# Mutating a minibinder against a Nudix hydrolase

The target is a Nudix hydrolase domain-containing protein from Methyloceanibacter.

Target sequence: MPARVDAWGCEALYTPMAVIDLSAVILYDDQDRILLQHRTDDAPTFPGYWSFFGGGVEPGETLEEAAVREAYEELSYALKAPCHWLSQRFSNAGRAYAQHIFLEPYDGAELILGEGQAMKWFAPNETGVLLMSAHARAAVEALDRWLAWASADVTGEGD

Starting binder: MRLEIDSKDEKKVIEGITKEEVERMIDELIIEYADIDDIEVVSIQRGNHFTLYLDGKEYELELKQ

Predicted structure:
């Protein structure tokens, strides 16, 4: 039986394991599409899944520096002004992760896939048929809502 | 600061808690469930707002002054 979140009284959990920091980047275009990676079928994590570009934060790097490095390694793309959007926490294979997601508008420069089997642009609401992890799907859904709110803001209405 | 916690079934408030303490509580929760294969735990944080998905339930957490 799973334990419930009934212990919000802050009492029980004072023996933390290390949380592994990841930095990810979402490039978006002028049609609000996002670029996703189709991971290889032999990837060590989430094989064959569609996911964000990114990876582990190296010693001495900031979260933003890791996003910049990973975008260059994986896409040959030089981020110019990545904006930290949100962070996720999740577990996988007995390890805890914090994924820090940066957004940047795509400037049209050539993209060269350095990892994975494919890359493709999707509108956030087109991703429902893709094999995605729960944390990646939650982030895409949050982005879809955020883009809808931002579009309404032009008329002075929020969502 | 105070933490307001909303779910489908209840509302709870925790007074006198910092953002760093909330972040640590969520980290400890993720770690607690990391070895339990049939339970997915995901949290999303943007500023002082957190969404926690635990075992098919959604919790909204917000830190306020």
């Amino acid at each position: 039986m799973p334990a419930r979140v009934d212990a919000w009284g802050c009492e029980a959990l004072y023996t933390p394991m290390a949380v592994i920091d990841l930095s990810a980047v979402i490039l978006y275009d002028d049609q609000d599409r996002i670029l996703l990676q189709h991971r290889t079928d032999d990837a060590p994590t989430f094989p064959g899944y569609w996911s964000f570009f990114g990876g582990g934060v190296e010693p001495g790097e900031t979260l933003e520096e890791a996003a910049v490095r990973e975008a260059y390694e994986e896409l040959s793309y030089a981020l110019k002004a990545p904006c930290h959007w949100l962070s996720q926490r999740f577990s996988n294979a007995g390890r805890a992760y914090a994924q820090h997601i940066f957004l940047e508008p795509y400037d049209g420069a050539e993209l060269i896939l350095g990892e994975g089997q494919a890359m493709k642009w999707f509108a956030p609401n087109e991703t429902g048929v893709l094999l995605m992890s729960a944390h990646a799907r939650a982030a895409v859904e949050a982005l879809d809502r955020w883009l809808a709110w931002a579009s309404a803001d032009v008329t002075g209405e929020g969502d | 600061m105070r933490l307001e916690i909303d779910s489908k079934d209840e509302k709870k408030v925790i007074e006198g808690i910092t953002k760093e303490e909330v972040e640590r509580m969520i980290d400890e929760l993720i770690i607690e469930y990391a070895d339990i294969d049939d339970i997915e735990v995901v949290s999303i944080q943007r500023g002082n707002h957190f969404t926690l998905y635990l075992d098919g339930k959604e919790y909204e957490l917000e830190l306020k002054q």

All structures and binding outcomes here are predictions from modelled interfaces, not measurements.

## The helix and its surroundings

The first mutant combines K12V in the binder's second strand, Y33L in its helix and D35N in the following loop. Predicted affinity is essentially unchanged, so the starting design remains the current lead. The binder shifts, losing Y33's hydrogen bond to the backbone of target A3 and K12's light contact with target D6 and W8. Position 35 still brushes target G94.

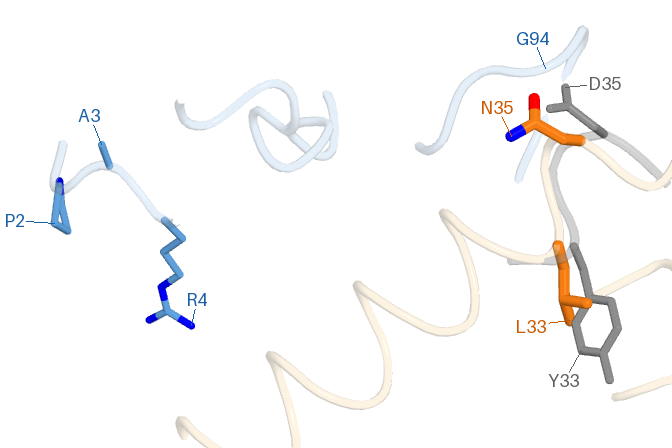
Y33L and D35N near target A3 and G94, with old side chains gray, new ones orange and target residues blue. The close-ups each come from a single predicted structure, whose polar contacts are dashed; some don't hold up in repeat predictions, and the text doesn't count them.

M25L, in the helix, also leaves predicted binding about the same and is set aside. Leucine rests against target W8 as methionine does, suggesting that either hydrophobic side chain suits the tryptophan ring.

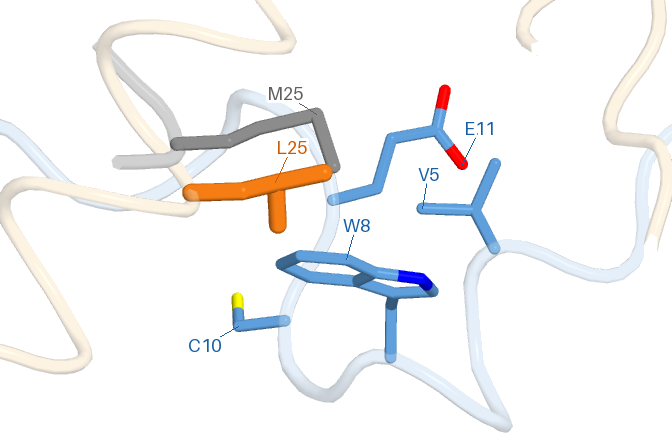
M25L beside target V5, W8, C10 and E11.

In the fifth strand, Y59R has a neutral predicted effect and is not kept. Tyrosine lies against target V5, while arginine finds no lasting partner, so that contact seems dispensable.

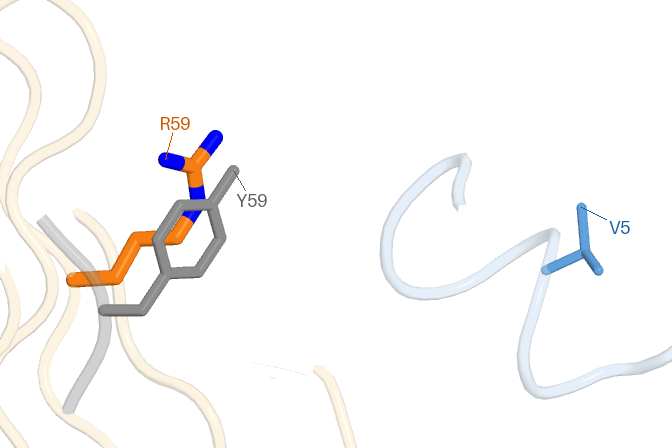
Y59R near target V5.

Back on the helix, D27E is predicted to bind more tightly and becomes the current lead. Both acids touch target V19 and form a salt bridge with target R89, but glutamate's extra methylene apparently lets it lie along the arginine as well. Binder E23 also gains contact with target R89, L29 with target R4, and I31 with target A96.

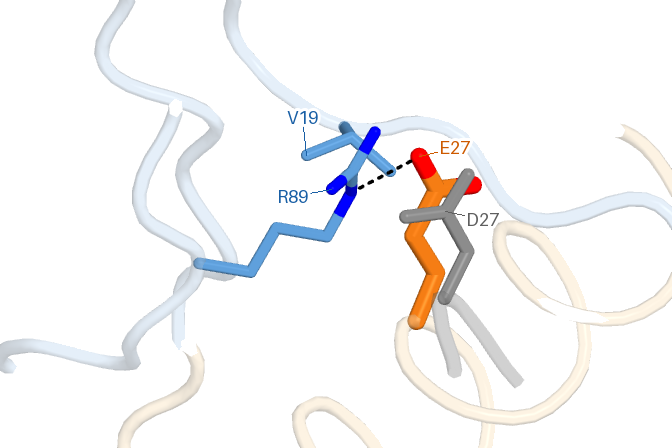
D27E with target V19 and R89.

## The pairing strand and the helix face

With I44E, in the binder's third strand, predicted affinity decreases sharply. Isoleucine nestles against target L86 and A138, whereas the mutant cannot be placed reliably on the target. Burying a charge in this hydrophobic patch is the likely problem.

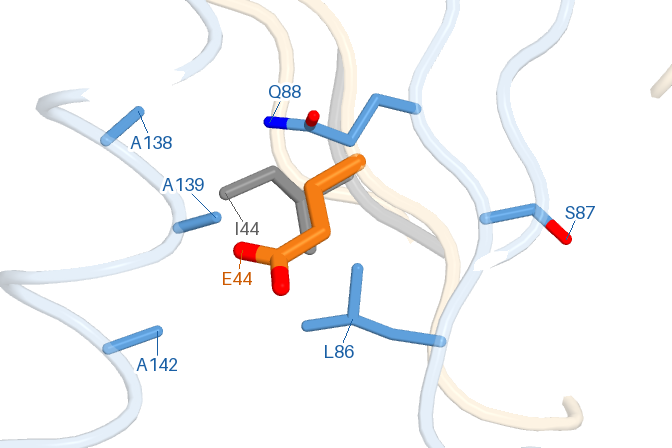
I44E laid onto the earlier design's pose, near target L86, Q88 and A138.

M25Y, I31V and Y59I together are predicted to bind more weakly. Position 25 loses target W8 and Y14, position 59 loses target V5, and the shorter V31 keeps target M17 but not A96. Hydrogen bonds from binder K12 to the target backbone also vanish. Reduced packing may explain the result, though no single mutation can be blamed.

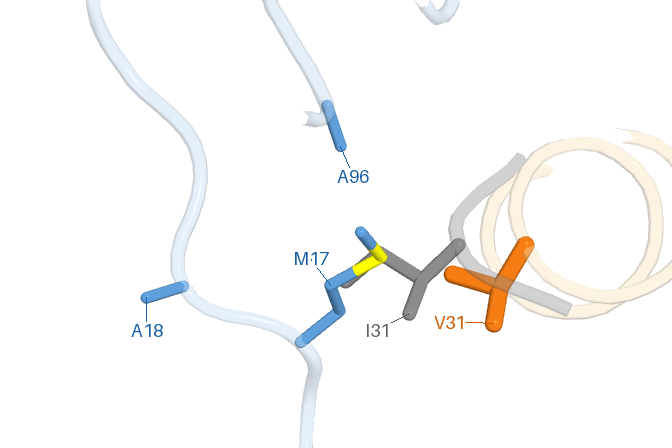
I31V near target M17, A18 and A96.

S43Y, in the third strand, is expected to reduce affinity greatly. The backbone of S43 hydrogen-bonds to that of target R89, pairing strands from the two proteins. With tyrosine, no dependable binding mode emerges, perhaps because the ring has no room.

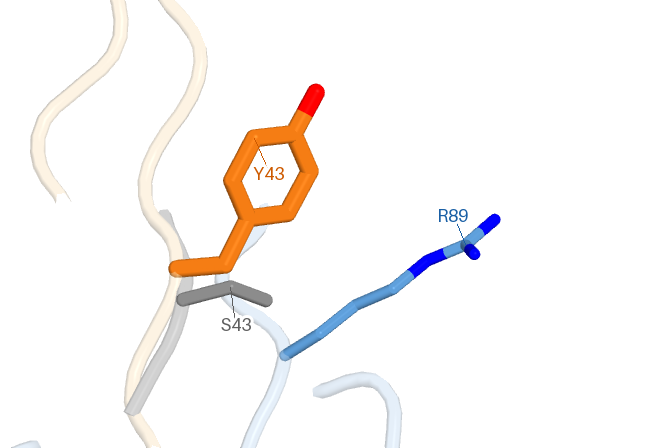
S43Y beside target R89.

Phenylalanine at the same site, S43F, has a similarly large negative predicted effect, and the binder's placement is again uncertain. Dropping the hydroxyl does not help, which points to aromatic bulk or the loss of serine itself. Side chains can matter even where the contact runs through the backbone.

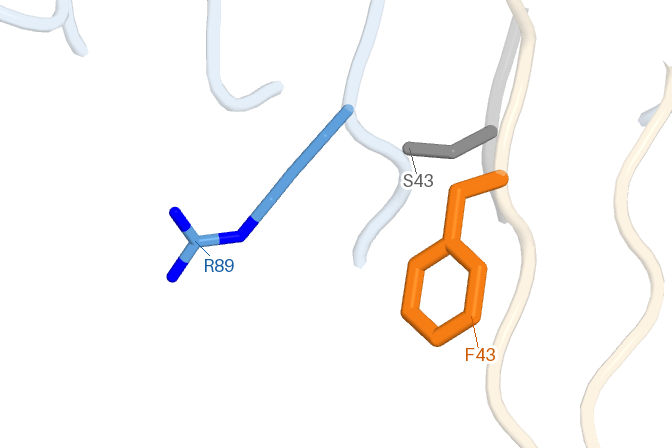
S43F beside target R89.

With I44L, the modelled interaction gets stronger, and the mutation joins D27E in the current lead. Leucine keeps the contacts with target L86 and A138 while the binder repositions. Binder E10 no longer sits near the like charge of target D6, although K12 loses its hydrogen bonds to the target backbone. Leucine's different branching may fit better, and reduced repulsion may contribute.

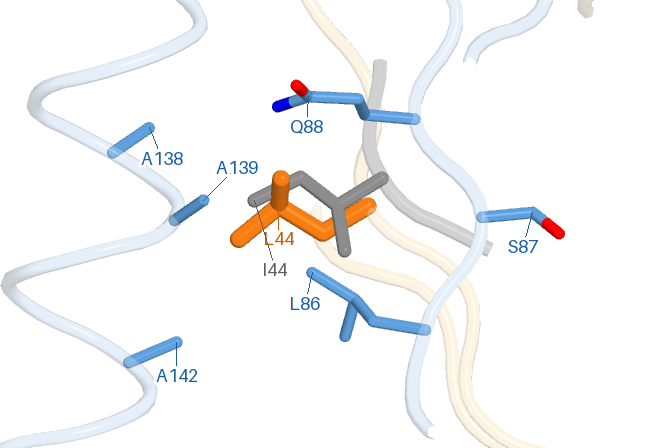
I44L among target L86, Q88, A138 and A142.

## Across the sheet and along the helix

Y53R, in the fourth strand, is predicted to bind far more weakly. Tyrosine only grazes target A138 and R145, yet the mutant has no trustworthy docked position. Repulsion from target R145 or disruption of the binder's own packing is possible, but such light contacts cannot settle the cause.

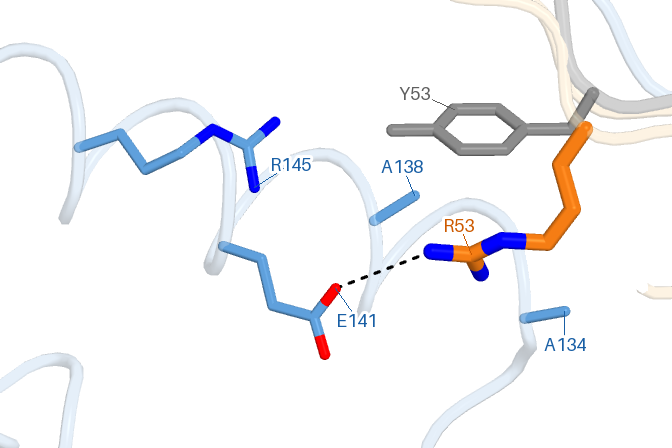
Y53R near target A138, E141 and R145.

Reversing a helix charge with E32K increases predicted affinity, and the current lead adopts it. Glutamate has no persistent target partner, and lysine just reaches target G9. Binder I5 and L61 gain contact with target W8, so the benefit may be indirect.

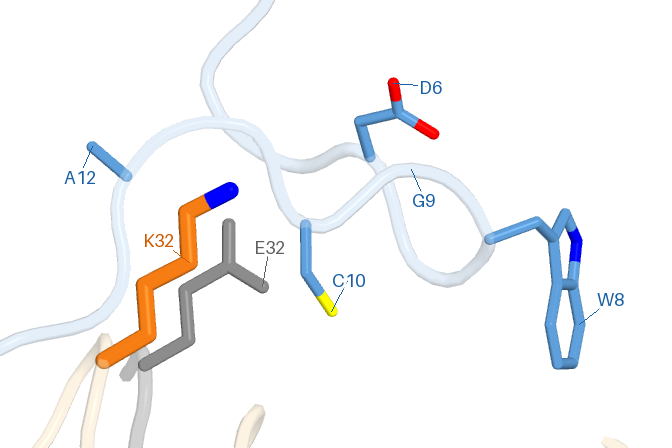
E32K near target D6, W8 and G9.

The next mutant carries D38A in a loop, Q45V in the third strand and L54G in the fourth. Its modelled interaction gets much weaker, with no reliable arrangement of the complex. In the current lead, D38 forms a salt bridge with target R4, and L54 covers target V5 and A7. Binder Q45 pairs backbones with target S87 and hydrogen-bonds to target R89. Any of these side-chain losses could matter, and glycine may also destabilize the sheet.

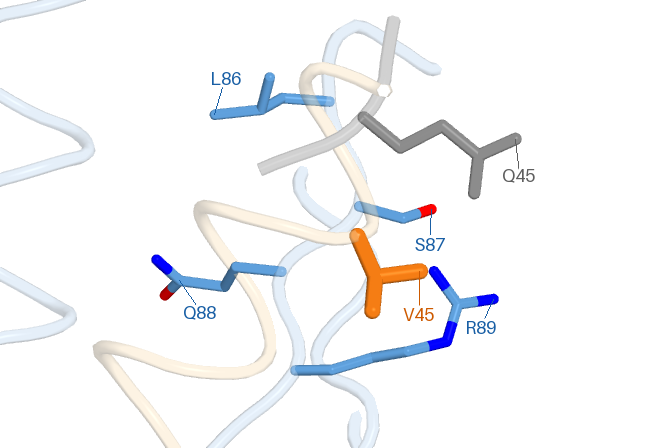
Q45V laid onto the earlier design's pose, beside target S87 and R89.

Trimming the helix residue with I31A is expected to reduce affinity. Isoleucine lightly touches target M17, V19 and A96, while alanine sits against target M17 alone, and binder E27 stops lying along target R89. A larger side chain may help seat the helix, consistent with the earlier mutant containing I31V.

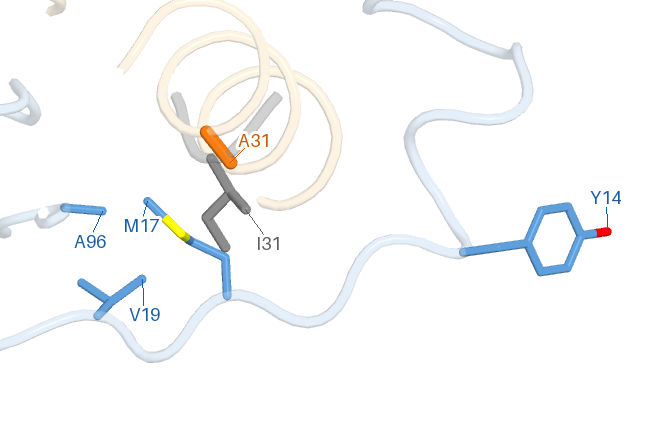
I31A with target Y14, M17, V19 and A96.

For L29F, also in the helix, the predicted effect is negative. Leucine leans on target A7, but phenylalanine keeps no regular contact, and binder E27 again loses its packing against target R89. The ring may nudge the helix out of place.

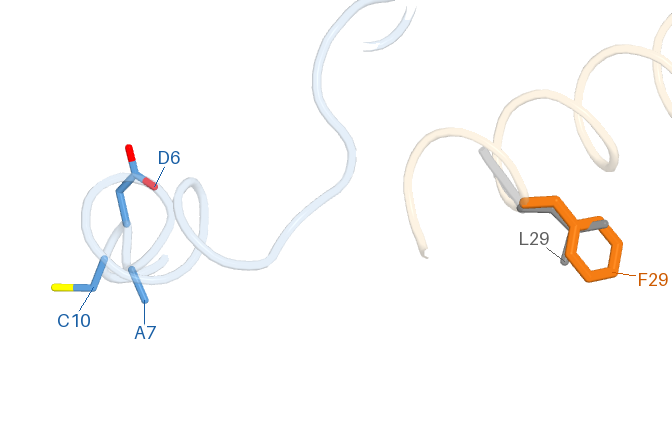
L29F near target D6, A7 and C10.

## The loops and the target's N-terminal stretch

E28N in the helix, A34I in the following loop and L54F in the fourth strand together are expected to enhance affinity, and all enter the current lead. Where A34 meets only target G94, isoleucine also reaches target M17, S91 and R95. Position 28 trades a faint contact with target L13 for others with target Y14 and P16, while F54 gives up target V5 and A7. Broader packing by I34 is a plausible explanation, but no mutant tests it alone.

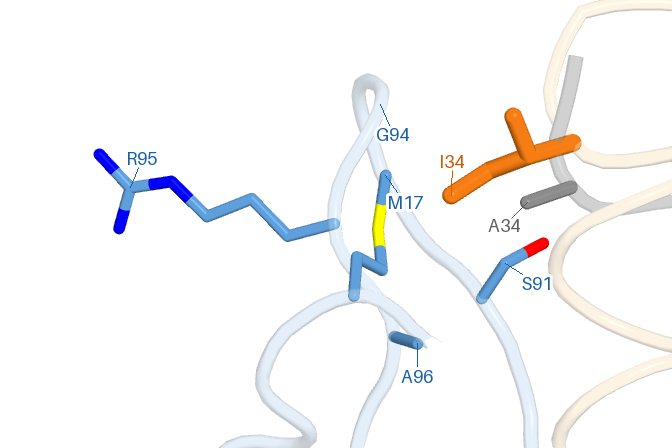
A34I among target M17, S91, G94 and R95.

E10L, in the second strand, makes predicted affinity fall steeply. A glancing contact moves from target W8 to A7, and the binder settles differently. Binder Y53 and E58 gain polar interactions with target R145, but I5 loses packing with target W8, E23 with target R89, and E27 with target V19. This rearrangement probably matters more than the local contact.

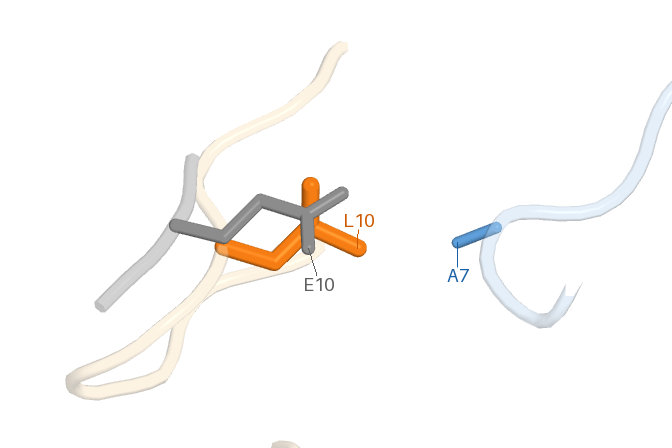
E10L near target A7, with the old binder laid onto the new pose.

The loop mutation I17V makes no appreciable difference to predicted binding and is not retained. Neither side chain consistently reaches the target.

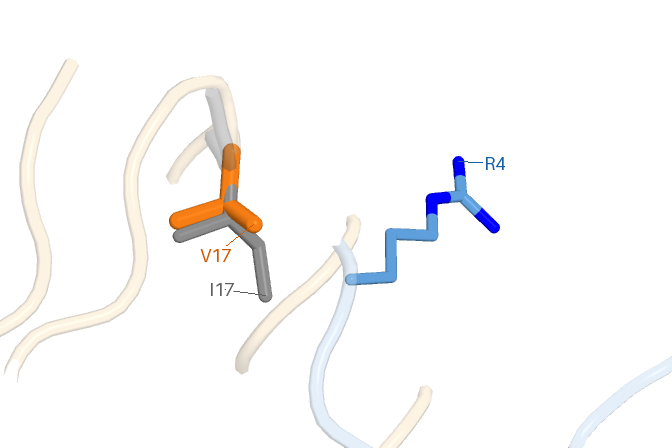
I17V with target R4.

M25L, now tried on the current lead, again leaves predicted affinity level and is left out. Leucine preserves the contact with target W8, although binder Y59 loses its own contact with that ring.

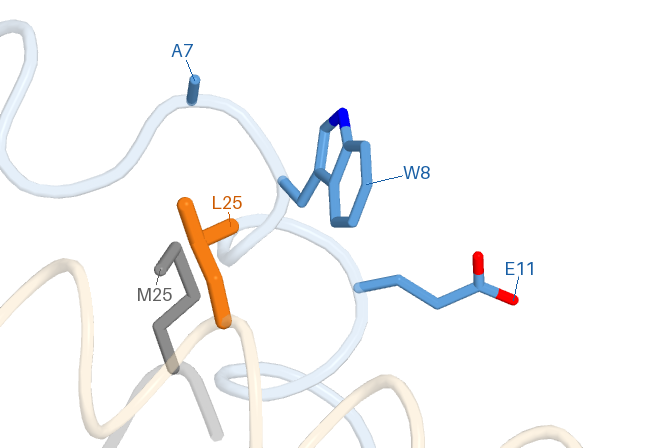
M25L beside target A7, W8 and E11.

## The whole interface

The best design carries D27E, E28N, E32K, A34I, I44L and L54F. It is predicted to bind far more tightly than the starting binder, with a confidently modelled interface.

Final sequence: MRLEIDSKDEKKVIEGITKEEVERMIENLIIKYIDIDDIEVVSLQRGNHFTLYFDGKEYELELKQ

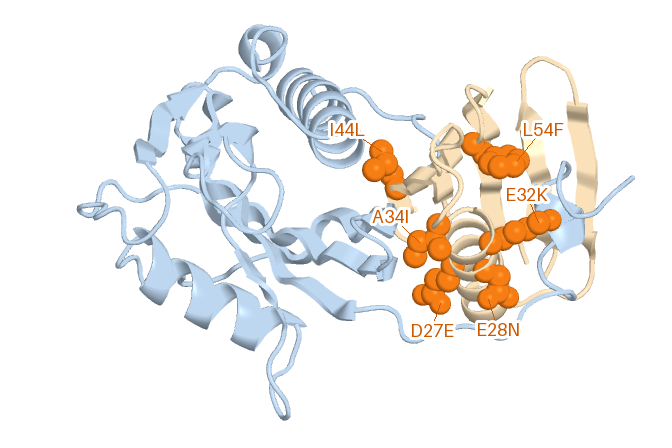
The final complex, with the target pale blue, the binder pale orange and side chains that differ from the start as orange spheres.

The predictions favor a binder strand whose backbone at S43 and Q45 pairs with target R89 and S87. Serine is preferred over aromatic rings at position 43. Position 44 needs a hydrophobic side chain against target L86 and A138, with leucine ahead of isoleucine and glutamate strongly disfavored.

On the helix, they favor glutamate at 27 for both charge pairing and packing with target R89, isoleucine at 31 by target M17, and lysine at 32, which ends up against target Y14. Methionine and leucine serve equally at 25 against target W8. Isoleucine at 34 covers the target surface around G94, though its support comes only from a combined mutant.

The predictions also argue against phenylalanine at 29, leucine at 10 and arginine at 53. Binder E10 and Y53 hardly meet the target, so sparse contact does not mean that a position is free to change.